# Substitutions in a minibinder against a Haloferacales SHS2 domain-containing protein

The target was an SHS2 domain-containing protein from Haloferacales, possibly a single domain of it, and the binder was a 79-residue miniprotein.

Target sequence: MTGSDLDAAAARRRLLGTHRETVMEVLACGEAVAEGFETTVGGDPATRESRVLRTDLRTVLDRAGLLEALATLLPDLVAAAGGRLRATPVAAPPYVAVTATGPVLRATLTEARLVIRIETYDVVDGAFCWRDPTPEEAVFVRLR

Starting design: EEEEEEEEEEEEEELEALAQELGDKFVDFIVKQLRKIRKMRAKSPNKRERYEEWRGDLKEGLQEAKQYYRLYRKLERKA

Structure prediction before any mutation:
Amino acid sequence: MTGSDLDAAAARRRLLGTHRETVMEVLACGEAVAEGFETTVGGDPATRESRVLRTDLRTVLDRAGLLEALATLLPDLVAAAGGRLRATPVAAPPYVAVTATGPVLRATLTEARLVIRIETYDVVDGAFCWRDPTPEEAVFVRLR
Amino acid sequence: EEEEEEEEEEEEEELEALAQELGDKFVDFIVKQLRKIRKMRAKSPNKRERYEEWRGDLKEGLQEAKQYYRLYRKLERKA
Repeated sequence: MTGSDLDAAAARRRLLGTHRETVMEVLACGEAVAEGFETTVGGDPATRESRVLRTDLRTVLDRAGLLEALATLLPDLVAAAGGRLRATPVAAPPYVAVTATGPVLRATLTEARLVIRIETYDVVDGAFCWRDPTPEEAVFVRLR
Repeated sequence: EEEEEEEEEEEEEELEALAQELGDKFVDFIVKQLRKIRKMRAKSPNKRERYEEWRGDLKEGLQEAKQYYRLYRKLERKA
């Protein structure tokens, strides 16, 4: 069940506008990690090792201060969607997690959950590929 | 036989330590480049020019760091 006045598209626009530089830095870290991928798919760097992505990408993002930055901007995205967080988010689950395809932000609201993904890598033929996405191509926001 | 097992364990520990050191160097380099880019962005008056400059600087820096990361990945795969 979603609230009638919650707006995932507004959160997406806010992230791609006011916080665009943070998204670009996340993608740059993903590009850096992809320099070490062991194979290619369609000419793009690729790895079949999801464990390495969850460890390497997370470590880079964490040490670059980007996980903390994402946690810090999450209340602004929730506000843009028309909601309000009940607690200050921290740079850890459930608010911020790093999956094999990129970081995920989650905010549990009264009647819905806002989920924001920065899809850094695509899955192609069982491999995780760096396909040089733009911020617009990487950011997905939905309500659950 | 027991001595051989201890030598293999020590060799694995040395490889893990080297892998960690190389991974740390790679991460430190990326963080350093991002900090430089953040400072340069604050000085640039043109948002479009700042974006293209930022991407160029990062890509150039990554070429310098490639050897550390590639070695780190090779060592991690052996472990």

The starting design laid two helices against a mostly helical face of the target. From the first helix, Phe26, Val27, Ile30 and Val31 covered a patch formed by target Ala32, Val60, Arg63 and Ala64, while Arg38 and Arg41 paired with target glutamates. The second helix ran from Tyr51 and Trp54, on target Met24, to Tyr69 and Tyr72, at target Asp56, and Arg73, beside an acidic loop.

All structures here were predicted, and every binding outcome was computed from those models rather than measured. Each design was compared with its parent, the best design up to that point.

## Design 1: Asp24Gly

In silico, Asp24Gly left affinity for the target about the same. Asp24, in the first helix, had formed a salt bridge with target Arg63, whereas glycine made no steady contact. That ion pair apparently added little, as is common where water competes for the charges. The starting design remained the parent.

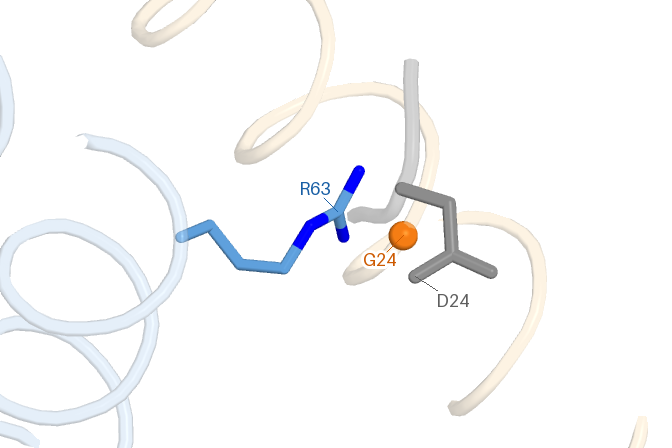
Asp24Gly near target Arg63, with the old side chain in gray, the new one in orange and the target in blue. Only one of the repeated predictions is pictured each time, with dashes for its possible hydrogen bonds; a bond that most other predictions lack is treated as absent in the text.

## Design 2: Arg73Tyr

As for Arg73Tyr, the binder was predicted to bind worse. Arg73, late in the second helix, had formed salt bridges with target Glu38 and Glu49, packed against Gly36 and Val52, and hydrogen-bonded to the Gly36 backbone. The variant could not be placed reliably on the target, so the cause was uncertain, though a rigid ring may have fitted poorly here. Tyrosine was not kept.

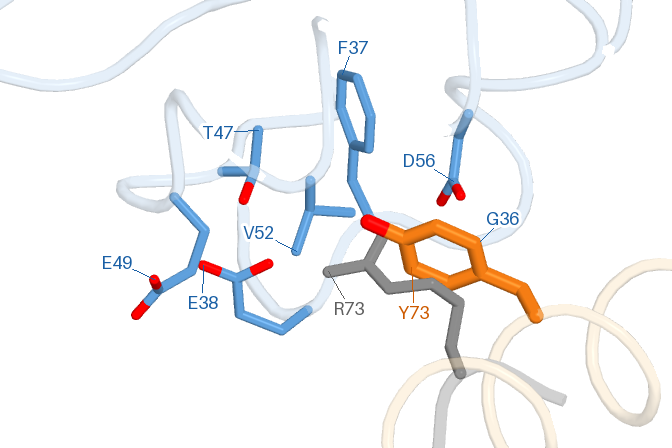
Arg73Tyr with target Gly36, Phe37, Glu38, Thr47, Glu49, Val52 and Asp56.

## Design 3: Leu58Val

With Leu58Val in place, predicted binding stayed level. Leu58, in the second helix, had rested on target Ala28, and the shorter valine no longer held that contact. Binder Lys47 gained a salt bridge to target Glu21 and binder Tyr69 packed against target Asp56, while binder Lys66 lost its bridge to target Glu35. These shifts may have balanced out, and the parent was retained.

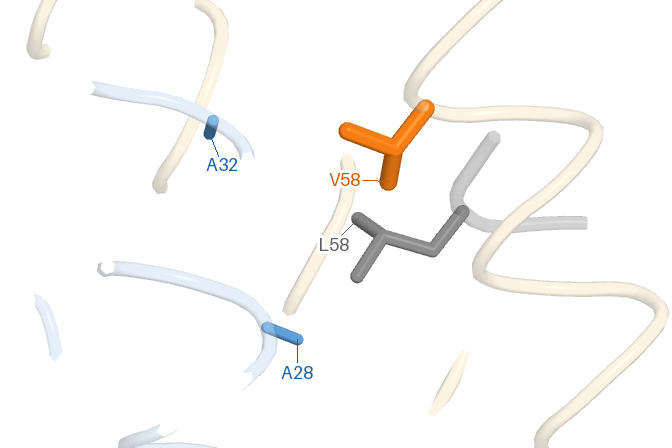
Leu58Val beside target Ala28 and Ala32.

## Design 4: Arg73Ile

Arg73Ile was predicted to be affinity-neutral. Isoleucine gave up the arginine's salt bridges and backbone hydrogen bond and only grazed target Gly36 and Val52, with minor changes in packing elsewhere. Since the charge could go at little cost, the tyrosine result more likely reflected ring size or shape than lost ion pairs. Arg73 stayed.

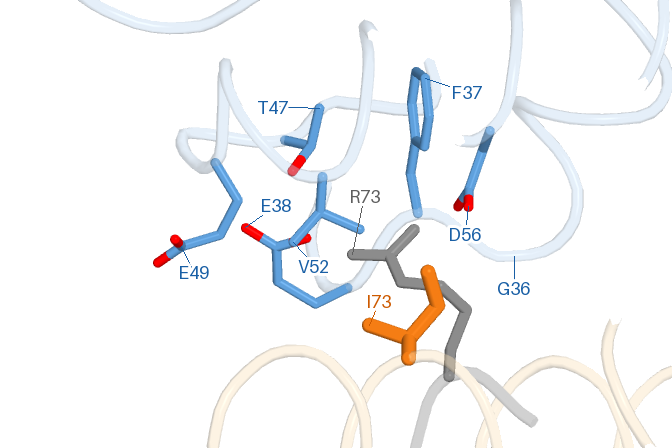
Arg73Ile with target Gly36, Phe37, Glu38, Thr47, Glu49, Val52 and Asp56.

## Design 5: Val27Gln

By the calculations, Val27Gln should lower affinity for the target. Val27, in the first helix, had packed against target Val60 and Arg63, and the variant yielded no dependable binding mode. A longer, polar side chain plausibly suited this patch poorly, since burying an amide without hydrogen-bond partners is costly. The substitution was dropped.

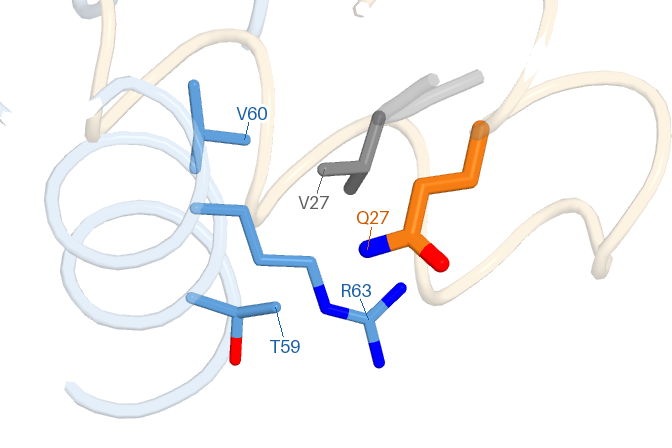
Val27Gln laid onto the earlier design's pose, with target Thr59, Val60 and Arg63.

## Design 6: Leu34Asn

Carrying Leu34Asn, the binder ended up binding worse in the prediction. Leu34, further along the first helix, had lain against target Glu25. The variant's position on the target was uncertain, so its contacts offered no explanation. Asparagine is polar and a poor helix former, and it may have disturbed the binder itself as much as the interface. Leu34 was retained.

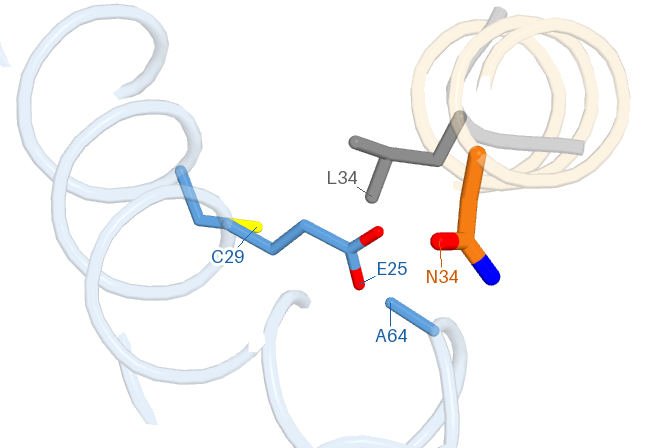
Leu34Asn laid onto the earlier design's pose, with target Glu25, Cys29 and Ala64.

## Design 7: Ala79Leu

With Ala79Leu, predicted binding rose. Neither alanine nor leucine at the binder's C-terminus made steady contact with the target, and the only change at the interface was the loss of the salt bridge from binder Arg41 to target Glu21. The contacts did not explain the gain. This design became the parent.

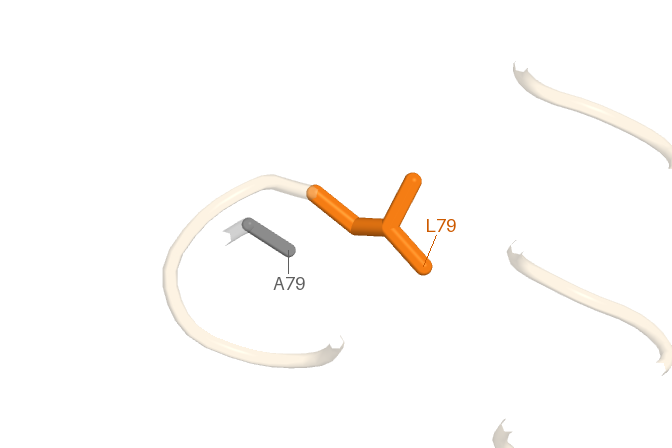
Ala79Leu, with no target residue close enough to be drawn.

## Design 8: Ile30Val

The models classed Ile30Val as affinity-neutral. In the first helix, valine packed against target Ala32 and Val60 just as isoleucine had. Both are branched and nonpolar, and the patch seemed indifferent to the missing carbon. The parent kept Ile30.

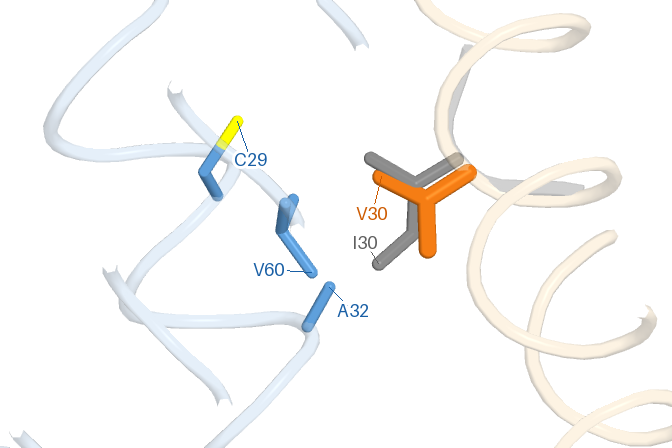
Ile30Val with target Cys29, Ala32 and Val60.

## Design 9: Tyr51Leu

In silico, Tyr51Leu lowered affinity for the target. Tyr51, early in the second helix, had packed against target Met24, and the leucine variant found no trustworthy placement. Methionine packs well against aromatic rings, so a smaller aliphatic side chain may have been a poor stand-in despite being hydrophobic. Leucine was not carried forward.

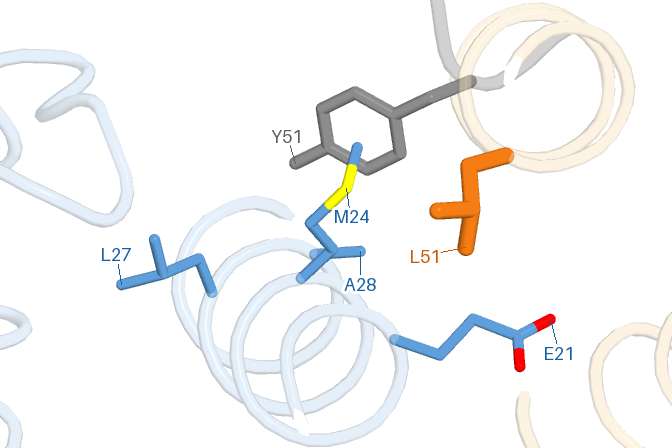
Tyr51Leu with target Glu21, Met24, Leu27 and Ala28.

## Design 10: Gly23Leu/Arg41Met

As for Gly23Leu/Arg41Met, the binder was predicted to bind far better. Both positions lay in the first helix. Gly23 had made no steady contact, and leucine brushed target Asp56 and Thr59. Met41 kept the arginine's packing against target Glu21 but gave up its salt bridge to Glu25. Binder Tyr51 also gained a hydrogen bond to the backbone of target Met24.

These modest changes hardly accounted for so large a gain. Replacing glycine may have steadied the helix, but neither substitution was tested alone, so credit could not be assigned. Both entered the new parent.

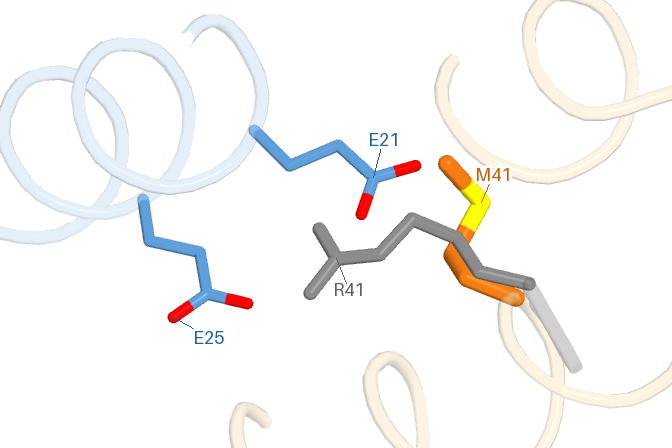
Arg41Met with target Glu21 and Glu25.

## Design 11: Phe26Met

With Phe26Met in place, modelled binding held steady. In the parent, Phe26 of the first helix packed against target Val33, and the flexible methionine reached Ala32 and Val60 as well. Binder Ile30, however, lost those same partners, so the packing seemed to have been redistributed. Binder Met41 and Tyr51 gained contacts, while binder Asp28 lost a salt bridge to target Arg63. Phe26 stayed.

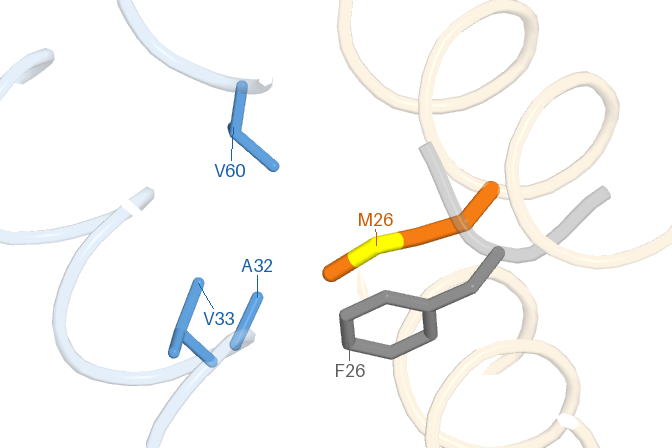
Phe26Met with target Ala32, Val33 and Val60.

## Design 12: Tyr51Trp

Tyr51Trp was predicted to be affinity-enhancing. Tyrosine had packed against target Met24 and hydrogen-bonded to its backbone. Tryptophan lost that bond but spread across Met24, Glu25 and Ala28, while binder Leu34 and Trp54 gave up contacts with the latter two. Nearby, binder Lys47 packed against target Glu21, and binder Arg48 reached target Arg20 and the Gly17 backbone.

Together with the leucine result, this suggested that the site rewarded a broad aromatic surface. The design became the parent.

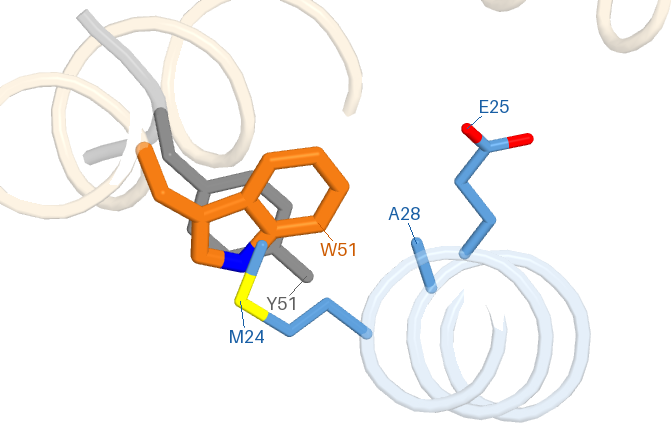
Tyr51Trp with target Met24, Glu25 and Ala28.

## Design 13: Leu23Asn

By the calculations, Leu23Asn should lower affinity sharply. Leucine had only skimmed target Asp56 and Thr59, and asparagine formed a hydrogen bond to Asp56. Elsewhere, binder Arg48 lost a salt bridge to target Glu21, and binder Arg70 lost its packing on target Gly36.

A new hydrogen bond was thus no guarantee of improvement. Asparagine, like the original glycine, favors helices less than leucine does, so position 23 may have mattered through helix stability or nonpolar bulk. Leu23 was retained.

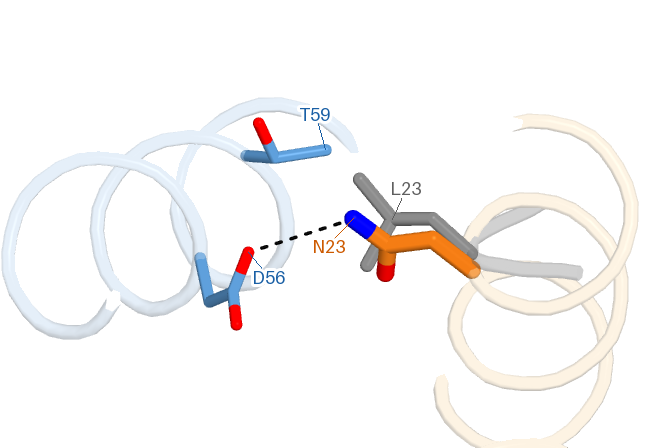
Leu23Asn with target Asp56 and Thr59.

## Design 14: Tyr69Asp

Carrying Tyr69Asp, the binder ended up binding far worse in the prediction. Tyr69, in the second helix, had packed against target Val33, Gly36 and Asp56 and hydrogen-bonded to Asp56. Aspartate bonded to the Gly36 backbone but placed its negative charge close to Asp56.

Binder Tyr72 also lost its hold on target Asp56, and binder Arg70 lost a bond to the target Glu35 backbone. New contacts from binder Arg73 to target Asp56 and Gly36 did not compensate. Charge repulsion and the missing ring probably both contributed, and the substitution was dropped.

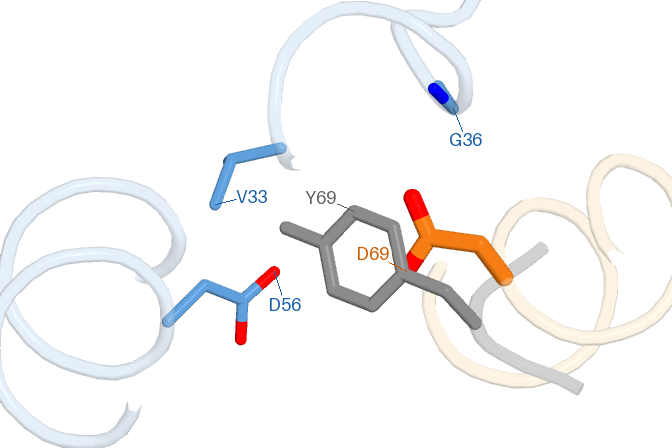
Tyr69Asp with target Val33, Gly36 and Asp56.

## Design 15: Lys47Glu

With Lys47Glu, predicted binding fell steeply. Lys47, near the start of the second helix, had packed against target Glu21 and formed a salt bridge with it, whereas glutamate made no steady contact. Binder Arg48 also let go of target Gly17 and Arg20, although binder Leu34 regained target Glu25. Reversing the charge beside an acidic stretch of the target probably loosened this end of the interface. The parent was unchanged.

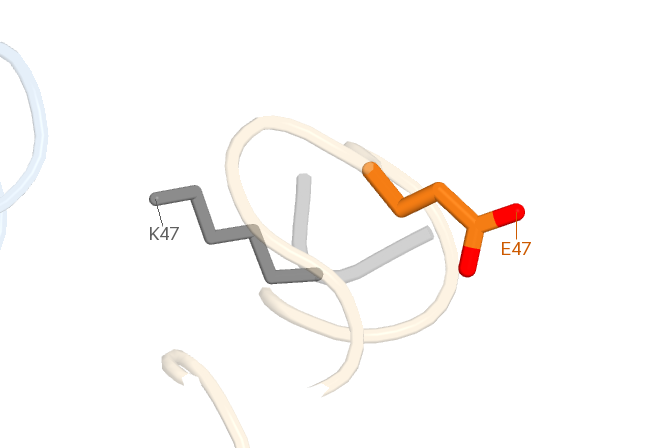
Lys47Glu, with the old binder laid onto the new pose and no target residue close enough to be drawn.

## Design 16: Asp28Glu/Arg55Pro

The models classed Asp28Glu/Arg55Pro as strongly affinity-reducing. Asp28, in the first helix, had formed a salt bridge with target Arg63, and Arg55, in the second, had paired with target Glu31 and Asp132. Neither replacement made steady contact. Binder Val31 lost target Arg63 and binder Arg48 lost target Gly17 and Arg20, while binder Phe26, Leu34 and Arg73 gained contacts.

Proline within a helix was the likelier cause, because it breaks backbone hydrogen bonding, but the substitutions were never separated. Neither was kept.

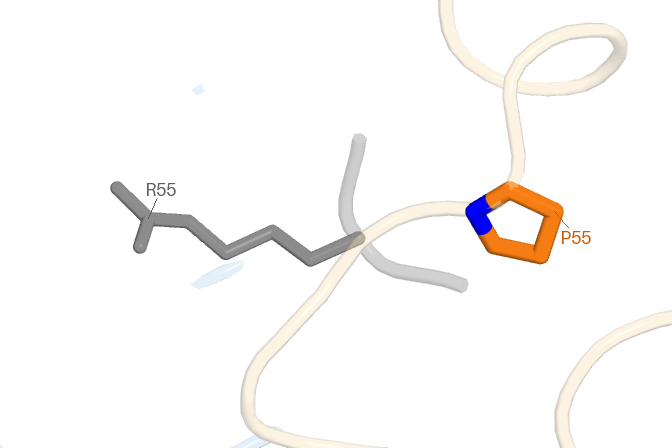
Arg55Pro, with the old binder laid onto the new pose and no target residue close enough to be drawn.

## The resulting binder

Design 12 was the best overall, carrying Gly23Leu/Arg41Met/Tyr51Trp/Ala79Leu. It was predicted to bind far better than the starting design, and its interface was modelled with confidence.

Final design: EEEEEEEEEEEEEELEALAQELLDKFVDFIVKQLRKIRKMMAKSPNKRERWEEWRGDLKEGLQEAKQYYRLYRKLERKL

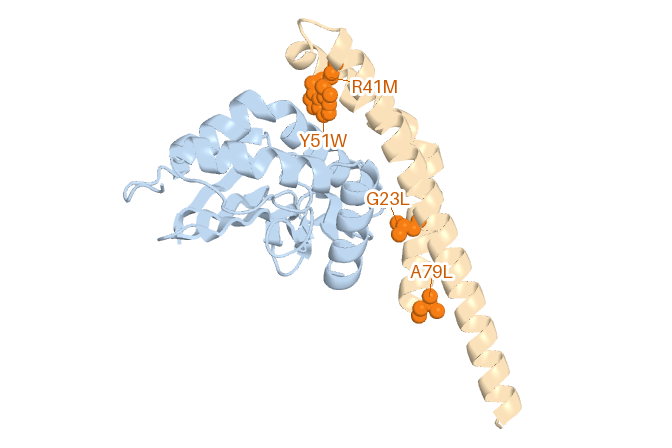
The final complex, with the target in pale blue, the binder in pale orange and the side chains that differ from the start as orange spheres.

## What this target wants from a binder

The predictions favored an aromatic residue at each end of the second helix: tryptophan at binder position 51, across target Met24, Glu25 and Ala28, and tyrosine at 69, against target Val33, Gly36 and Asp56. On the first helix, they favored nonpolar side chains at 27 and 34, and leucine at 23, which arrived together with methionine at 41. Positions 26, 30 and 58 tolerated conservative nonpolar exchanges, and leucine at 79 helped for reasons the contacts did not reveal.

Charge mattered unevenly in the models. Lysine at binder position 47 suited target Glu21, whereas the salt bridges from 24 and 73 were dispensable. The predictions argued against acidic residues facing target Glu21 or Asp56, polar amides at 23, 27 or 34, leucine at 51, tyrosine at 73 and, more tentatively, proline within the second helix.